# Nanobody edits at the interface with a bacterial replication initiation protein

Target, a bacterial replication initiation protein (possibly a single domain of it): SSTYSIRMYELLQQFRSTGDRTIAIDDFRTMLAVEDKYQQFKDLNKMIIKPAIAELNEKSDLVVTVETIKKGRTVVALHFRFKEDKQIKMTI

Starting binder, a nanobody (VHH): EVQLVESGGGLVQPGGSLTLSCAASGSIFRIVLMAWYRQAPGKKRELVAGIINRGKALYMDSVKGRFTISRDNAKNSVYLQMNSLRAEDTAVYYCAASAQGPSGPLIRYWGQGTLVTVSS

Predicted structure:
């Protein structure tokens, strides 16, 4: 659902001046209002994170990547990098 | 500071169409996203559609193919074309704008709402 893409867009735009942000998984769930959904990271990533990033890269003015940050085998945070898509105006 | 004024709500029969309008004024250059939300009686306010800086549209699943959000930059306005309306679309529709505040945090501004009633 595009609802998560819009919430992710708002989240990233709060940090547009730096172009990156590390967010703890629990904080991310709170910011997207999904505390009660997809308790395993694999499901959260498959159902929310990857589709929202793909939609933002397709439909928004942001170019977004994400990396996981782990403690042992457990994902504890997400590191988002993003920038404005003004550079894509370059002709192919 | 952003002000939003909605219009276009009304009574319409099932299967009918309606166009909602939202005019933005004030510090409009800070707006990064405009959206329509709706709130039916006894329900939480929910996102319906959003439009990001470059005019790309995003929709909740239940309205895809029936609703179209669009933007007219010359008029600083956003529209919601609603087709194939159903009783469950009955709600107060709110225009919203997410704008970057002077100190950094996003602020979501709201219009006053416009009532859409879908009834026989």
């Amino acid at each position: 659902s595009s609802t998560y893409s819009i919430r992710m867009y708002e989240l990233l735009q709060q940090f547009r001046s730096t172009g990156d942000r590390t967010i703890a998984i629990d904080d991310f769930r709170t910011m997207l209002a999904v505390e009660d959904k997809y308790q395993q990271f694999k499901d959260l990533n498959k159902m929310i994170i990857k589709p929202a990033i793909a939609e933002l890269n397709e439909k928004s003015d942001l170019v977004v990547t994400v990396e996981t940050i782990k403690k042992g085998r457990t994902v504890v945070a997400l590191h988002f990098r993003f920038k404005e898509d003004k550079q894509i105006k370059m002709t192919i | 500071e952003v002000q939003l004024v909605e219009s276009g709500g009304g009574l319409v029969q099932p299967g009918g169409s309606l166009t909602l309008s939202c005019a933005a004024s004030g510090s409009i250059f800070r707006i990064v996203l405009m959206a329509w939300y709706r709130q039916a009686p006894g329900k939480k306010r929910e996102l319906v559609a959003g439009i990001i800086n470059r005019g790309k549209a995003l929709y909740m699943d239940s309205v895809k193919g029936r609703f179209t959000i669009s933007r007219d930059n010359a008029k600083n306005s956003v529209y919601l074309q609603m087709n194939s309306l159903r009783a469950e679309d009955t709600a107060v529709y709110y225009c919203a704008a997410s704008a970057q505040g002077p100190s950094g945090p996003l602020i979501r501004y709201w219009g006053q709402g416009t009532l859409v009633t879908v009834s026989s």

The site was largely helical. The binder's CDR1 lay against target Tyr9, Glu10 and Gln13, while CDR3 met Glu10, Gln14 and Arg16. CDR2 spanned target Ser2, Ile6, Tyr9 and a second stretch from Glu55 to Asp61, and the binder's framework residue Leu47 rested on target Thr3 and Ile6.

Residues are numbered sequentially along each chain, not by an antibody scheme. All structures and outcomes here are model predictions, not experimental findings. Each mutant was made from, and compared with, the best design so far, called the incumbent.

## 1. R54N and S98N

Binder Arg54, in CDR2, lay against target Asp61 and held Asp85 through a salt bridge and a hydrogen bond to its backbone. Binder Ser98, in CDR3, hydrogen-bonded to target Glu10. Both became asparagine.

The mutant scored far below the starting design and was dropped. It could not be placed reliably on the target. Lost charge at 54 or crowding at 98 may have contributed.

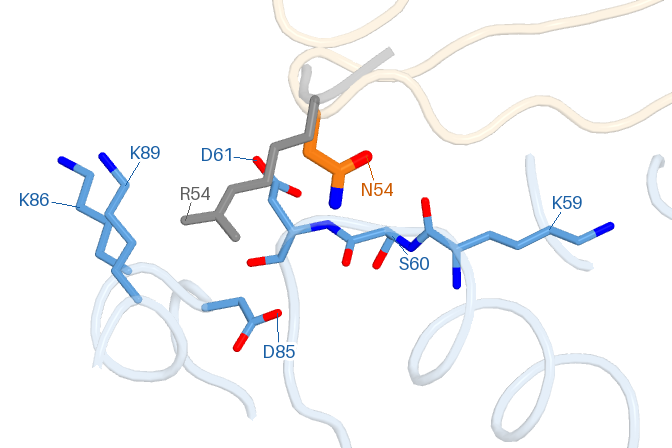
R54N laid onto the earlier pose, with the old side chain gray, the new one orange and target residues, including Asp61 and Asp85, blue. These views use one predicted model apiece and draw its polar contacts as dashes; a bond that most other predictions lack is treated as absent in the text.

## 2. N53S and R54S

Serine replaced both binder Asn53, which had no steady target contact, and Arg54, the partner of target Asp61 and Asp85.

Predicted affinity fell sharply, and the starting design stayed. No dependable binding geometry emerged. As in mutant 1, a small polar residue at 54 may have been inadequate, although neither mutant isolated that change.

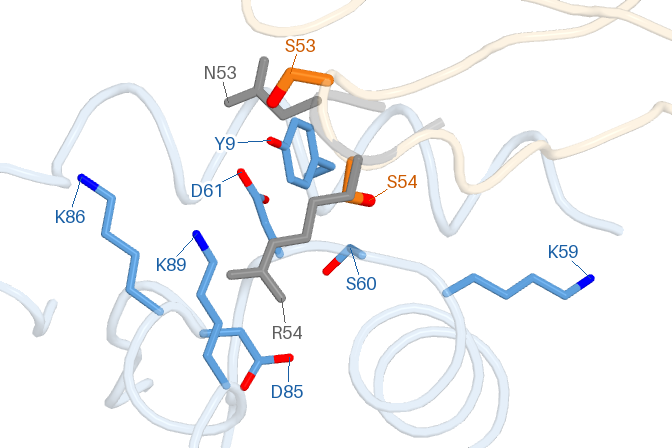
N53S and R54S laid onto the earlier pose, near target Tyr9, Asp61 and Asp85.

## 3. V32I

Binder Val32, in CDR1, touched target Tyr9 and Gln13. Isoleucine lengthened it by one carbon.

This mutant scored above the starting design and became the incumbent. Ile32 met the same residues, so the gain probably came from a fuller fit against the tyrosine ring and the glutamine side chain.

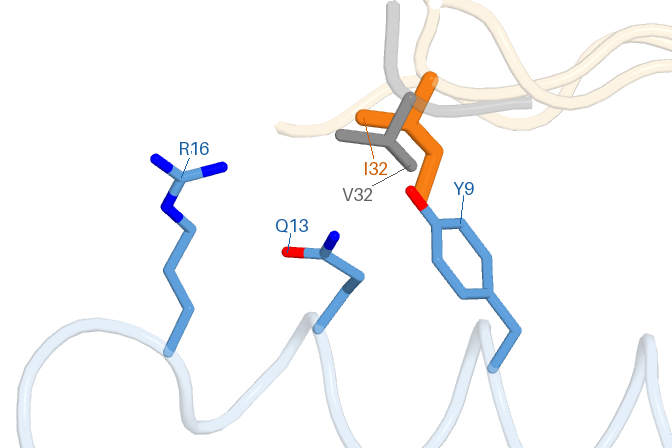
V32I with target Tyr9, Gln13 and Arg16.

## 4. R54I

In the incumbent, binder Arg54 formed salt bridges with target Asp61 and Glu84. The edit exchanged it for isoleucine.

Predicted affinity decreased, and arginine was retained. Ile54 rested against target Ser60 and Asp61, but this nonpolar contact apparently did not repay the lost charge pairing.

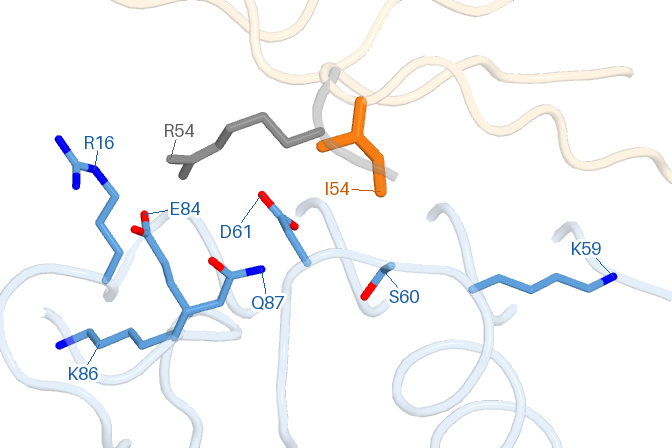
R54I with target Ser60, Asp61 and Glu84.

## 5. R54F and Q100Y

Phenylalanine replaced binder Arg54, still paired with target Asp61 and Glu84. Tyrosine replaced Gln100 in CDR3, which hydrogen-bonded to the backbone of target Gln13.

The pair scored below the incumbent and was set aside. Phe54 contacted target Asp61 and Ile88. Tyr100 kept the backbone bond, added a hydrogen bond to the Gln13 side chain and leaned on target Arg16. Elsewhere, binder Asp61 reached target Ser1, while binder Leu33 left target Tyr9. The added contacts seemingly failed to offset that loss and the missing salt bridges.

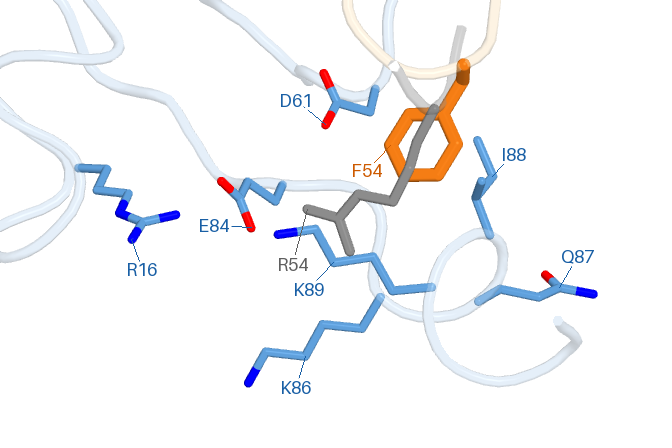
R54F with target Asp61, Glu84 and Ile88.

## 6. I52F and L58I

Both edits lay in CDR2. Binder Ile52, which touched target Tyr9 and Ser60, became phenylalanine. Binder Leu58, which touched target Ser2, Glu55 and Lys59, became isoleucine.

Predicted affinity rose, and both edits were carried forward. Phe52 kept the earlier contacts and extended to target Ile6, Leu56 and Lys59. Ile58 added target Ile6 to its neighbours, and the backbone of binder Ile32 gained a hydrogen bond to target Tyr9. The ring plausibly filled the space between the two helical stretches better, although its contribution could not be separated from that of Ile58.

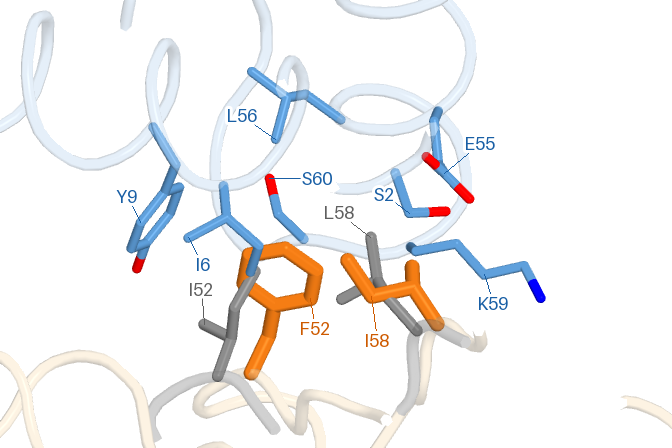
I52F and L58I with target Ile6, Tyr9, Glu55, Leu56 and Lys59.

## 7. P102Y and G104L

In CDR3, binder Pro102 only grazed target Arg16, and Gly104 had no steady contact. They became tyrosine and leucine, respectively.

A large fall in predicted affinity left the incumbent in place. The mutant's position on the target was uncertain, and the old contacts did not explain the result. Proline restricts the backbone and glycine permits unusual turns, so the edits may have disturbed the loop's shape.

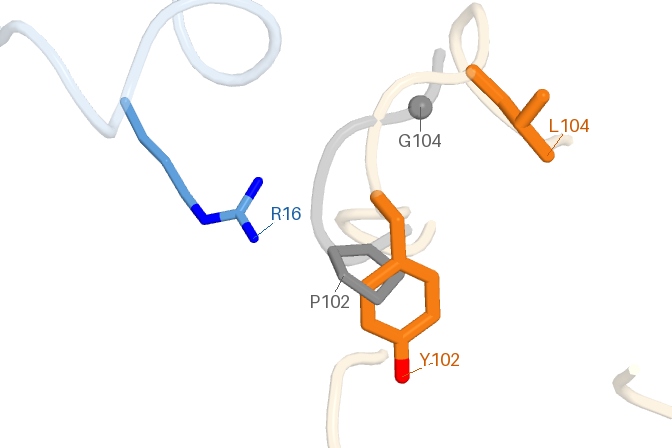
P102Y and G104L laid onto the earlier pose, near target Arg16.

## 8. R54I and K56R

Binder Arg54 now lay against target Asp61 and Ile88 without a salt bridge, and binder Lys56 touched target Lys59. These CDR2 residues became isoleucine and arginine, respectively.

The mutant scored above the incumbent and replaced it. Ile54 met target Ser60 and Asp61, while Arg56 kept the Lys59 contact and hydrogen-bonded to the backbone of target Glu58. Binder Phe52 lost touch with target Ile6, the backbone of binder Tyr59 lost its bond to target Ser2, and binder Arg30 came near the like charge of target Arg16.

R54I alone had lowered predicted affinity in mutant 4. It may have cost less here because there was no salt bridge to lose, or the new bond from Arg56 may have outweighed its cost.

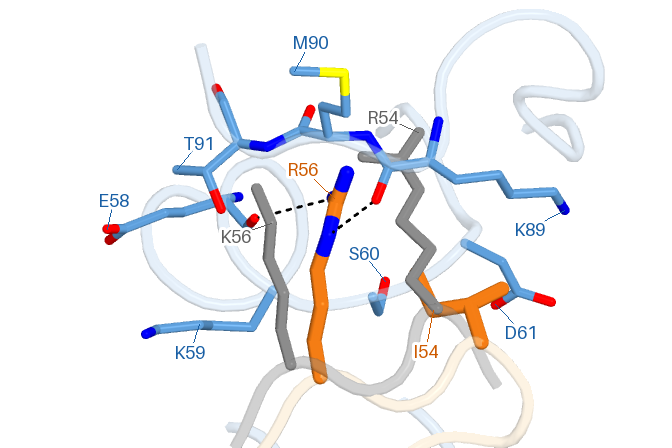
R54I and K56R with target Glu58, Lys59, Ser60 and Asp61.

## 9. L33V

Binder Leu33, in CDR1, sat against target Ile6 and Tyr9. The edit shortened it to valine.

Predicted affinity was essentially unchanged, so the incumbent kept leucine. Val33 reached the same residues, suggesting that either aliphatic side chain could cover this patch.

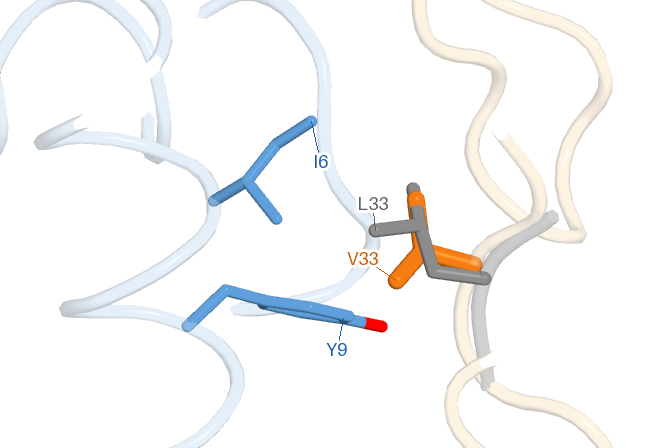
L33V with target Ile6 and Tyr9.

## 10. F52R and L106Y

Arginine replaced binder Phe52, which lay among target Tyr9, Leu56, Lys59 and Ser60. Tyrosine replaced Leu106 in CDR3, which touched target Glu10, Gln13 and Gln14.

Scoring far below the incumbent, this mutant was discarded. Its contacts could not be assigned with confidence. A positive charge would probably sit poorly in a partly nonpolar pocket beside target Lys59, though the bulkier residue at 106 could also have interfered.

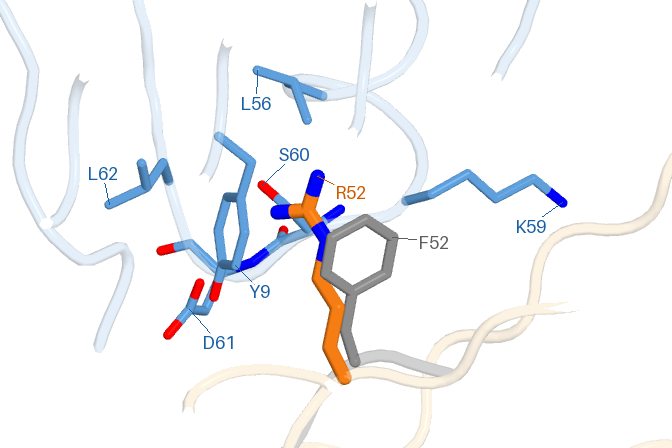
F52R laid onto the earlier pose, among target Tyr9, Leu56, Lys59 and Ser60.

## 11. A57T and I58T

Binder Ala57 made only marginal contact with target Lys59, whereas binder Ile58 rested on target Ile6, Glu55 and Lys59. Both became threonine.

Predicted affinity decreased greatly, and neither edit was kept. The binder shifted on the target. Thr57 hydrogen-bonded through its backbone to target Lys59, and Thr58 hydrogen-bonded to target Glu55 while touching Ser2 and Ile6. Binder Ile32 lost its backbone bond to target Tyr9, and binder Arg30 moved away from target Arg16. The new polar contacts apparently did not compensate for the shift and the smaller nonpolar surface at 58.

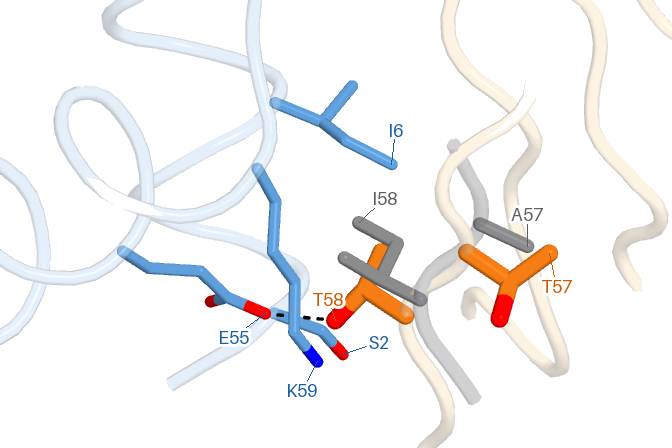
A57T and I58T with target Ser2, Ile6, Glu55 and Lys59.

## 12. F52V and S98Y

Valine replaced the ring of binder Phe52 beside target Tyr9, Leu56, Lys59 and Ser60. Binder Ser98, hydrogen-bonded to target Glu10, became tyrosine.

The mutant scored far below the incumbent and went no further. No trustworthy model of the complex resulted. Valine may have underfilled the pocket, tyrosine may have crowded target Glu10, or both.

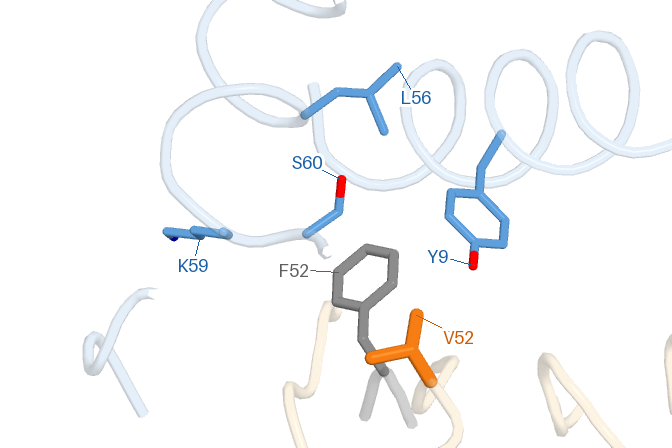
F52V with target Tyr9, Leu56, Lys59 and Ser60.

## 13. I58Y

A single edit put tyrosine in place of binder Ile58, which touched target Ile6, Glu55 and Lys59.

Predicted affinity fell steeply, and isoleucine stayed. The binder could no longer be positioned with confidence. Here the loss belonged to position 58 alone, most likely because the space was too tight for a long, rigid ring.

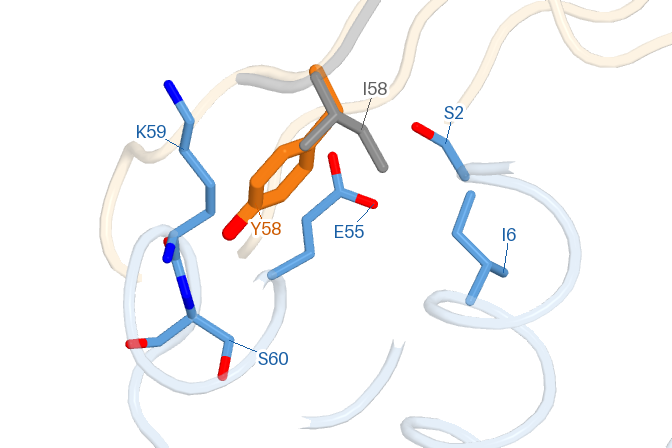
I58Y laid onto the earlier pose, near target Ile6, Glu55 and Lys59.

## 14. Y59P and L106W

Binder Tyr59, in CDR2, just brushed target Ser2 and became proline. Binder Leu106, against target Glu10, Gln13 and Gln14, became tryptophan.

Together the edits scored far below the incumbent and were rejected. Pro59 still brushed Ser2. Trp106 touched target Gln13 and Gln14 and hydrogen-bonded to the Gln13 backbone, but no longer met Glu10. Binder Ile32 lost its backbone bond to target Tyr9, and binder Ile58 parted from target Lys59. Proline may have distorted CDR2, or the large indole may have unsettled the fit.

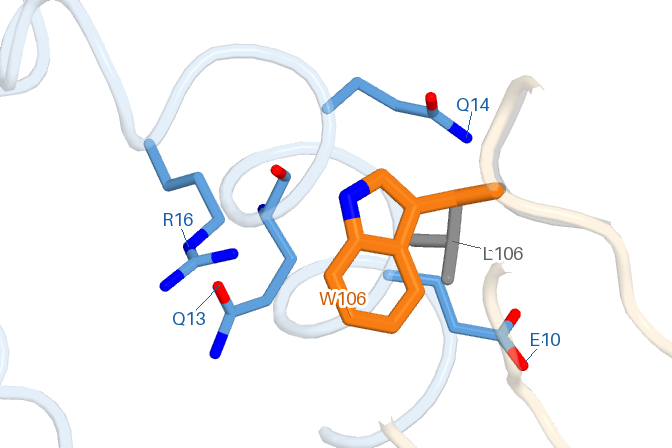
L106W with target Glu10, Gln13, Gln14 and Arg16.

## 15. I58D and L106Y

Aspartate replaced binder Ile58 next to target Ile6, Glu55 and Lys59. Tyrosine replaced binder Leu106 next to target Glu10, Gln13 and Gln14.

The decrease in predicted affinity was large, and the incumbent stood. The binding geometry was unresolved. Aspartate would remove nonpolar contact and could repel target Glu55, but L106Y, shared with mutant 10, might also have been responsible.

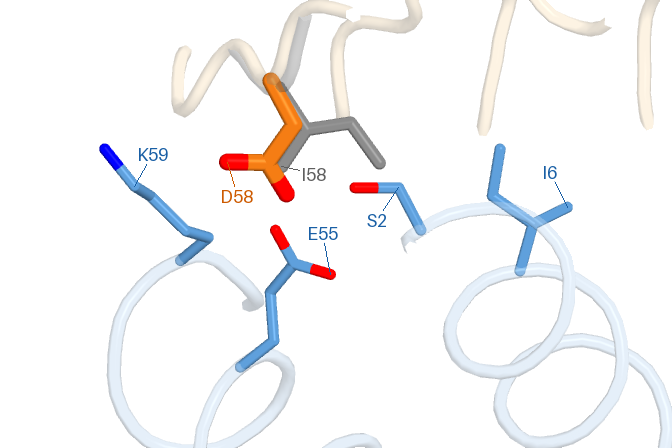
I58D laid onto the earlier pose, near target Ser2, Ile6, Glu55 and Lys59.

## 16. F52T and L106S

Binder Phe52, in contact with target Tyr9, Leu56, Lys59 and Ser60, became threonine. Binder Leu106, in contact with target Glu10, Gln13 and Gln14, became serine.

This mutant scored far below the incumbent and was not adopted. It had no reliable placement on the target. The small polar side chains probably gave up too much buried surface at one or both positions.

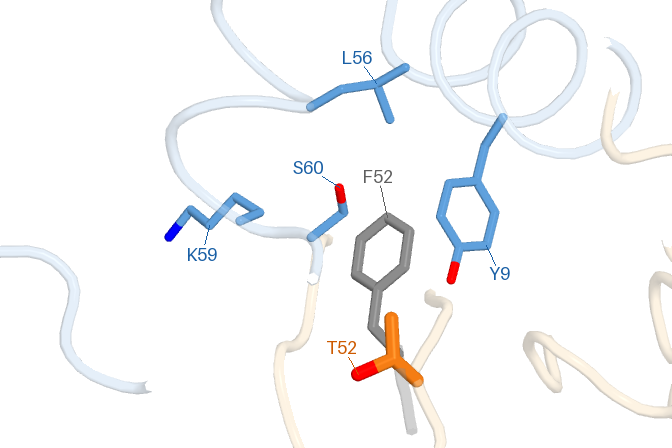
F52T laid onto the earlier pose, among target Tyr9, Leu56, Lys59 and Ser60.

## The final design

Mutant 8 was the best overall, carrying V32I, I52F, R54I, K56R and L58I. It scored far above the starting design, and its interface was predicted with moderate confidence.

Final sequence: EVQLVESGGGLVQPGGSLTLSCAASGSIFRIILMAWYRQAPGKKRELVAGIFNIGRAIYMDSVKGRFTISRDNAKNSVYLQMNSLRAEDTAVYYCAASAQGPSGPLIRYWGQGTLVTVSS

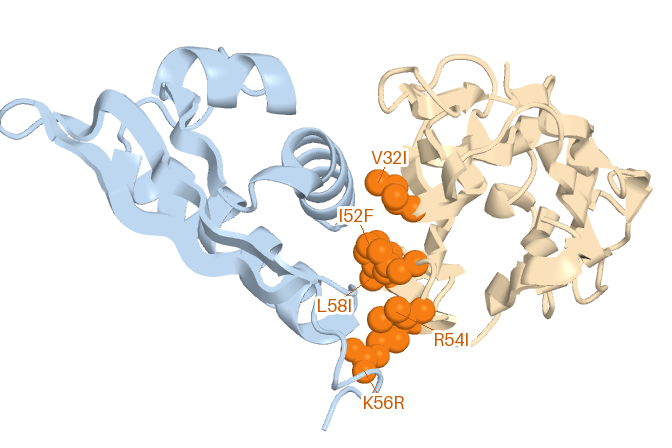
The whole final complex, with the target pale blue, the binder pale orange and the side chains that differ from the start as orange spheres.

## What this target wants from a binder

The predictions favored nonpolar coverage of target Ile6, Tyr9 and the neighbouring Glu55 to Ser60 stretch. Isoleucine scored above valine at binder position 32, while leucine and valine served about equally at 33, and framework Leu47 also covered target Ile6. Phenylalanine at 52 and isoleucine at 58 were favored as a pair.

Polar contacts bordered this core. Binder Ser98 and Arg108 held target Glu10 by a hydrogen bond and a salt bridge, with binder Leu106 alongside. Binder Arg56 reached the backbone of target Glu58 and was favored together with Ile54. Position 54 appeared to depend on context, since arginine was preferred while it formed salt bridges.

The predictions argued most directly against tyrosine at 58. From paired edits only, they also disfavored threonine or aspartate at 58, small or charged residues at 52, small polar residues at 54, larger residues at 98, aromatics or serine at 106, proline at 59, and replacement of Pro102 and Gly104. Overall, they favored modest refinements of fit, and new hydrogen bonds did not by themselves ensure higher predicted affinity.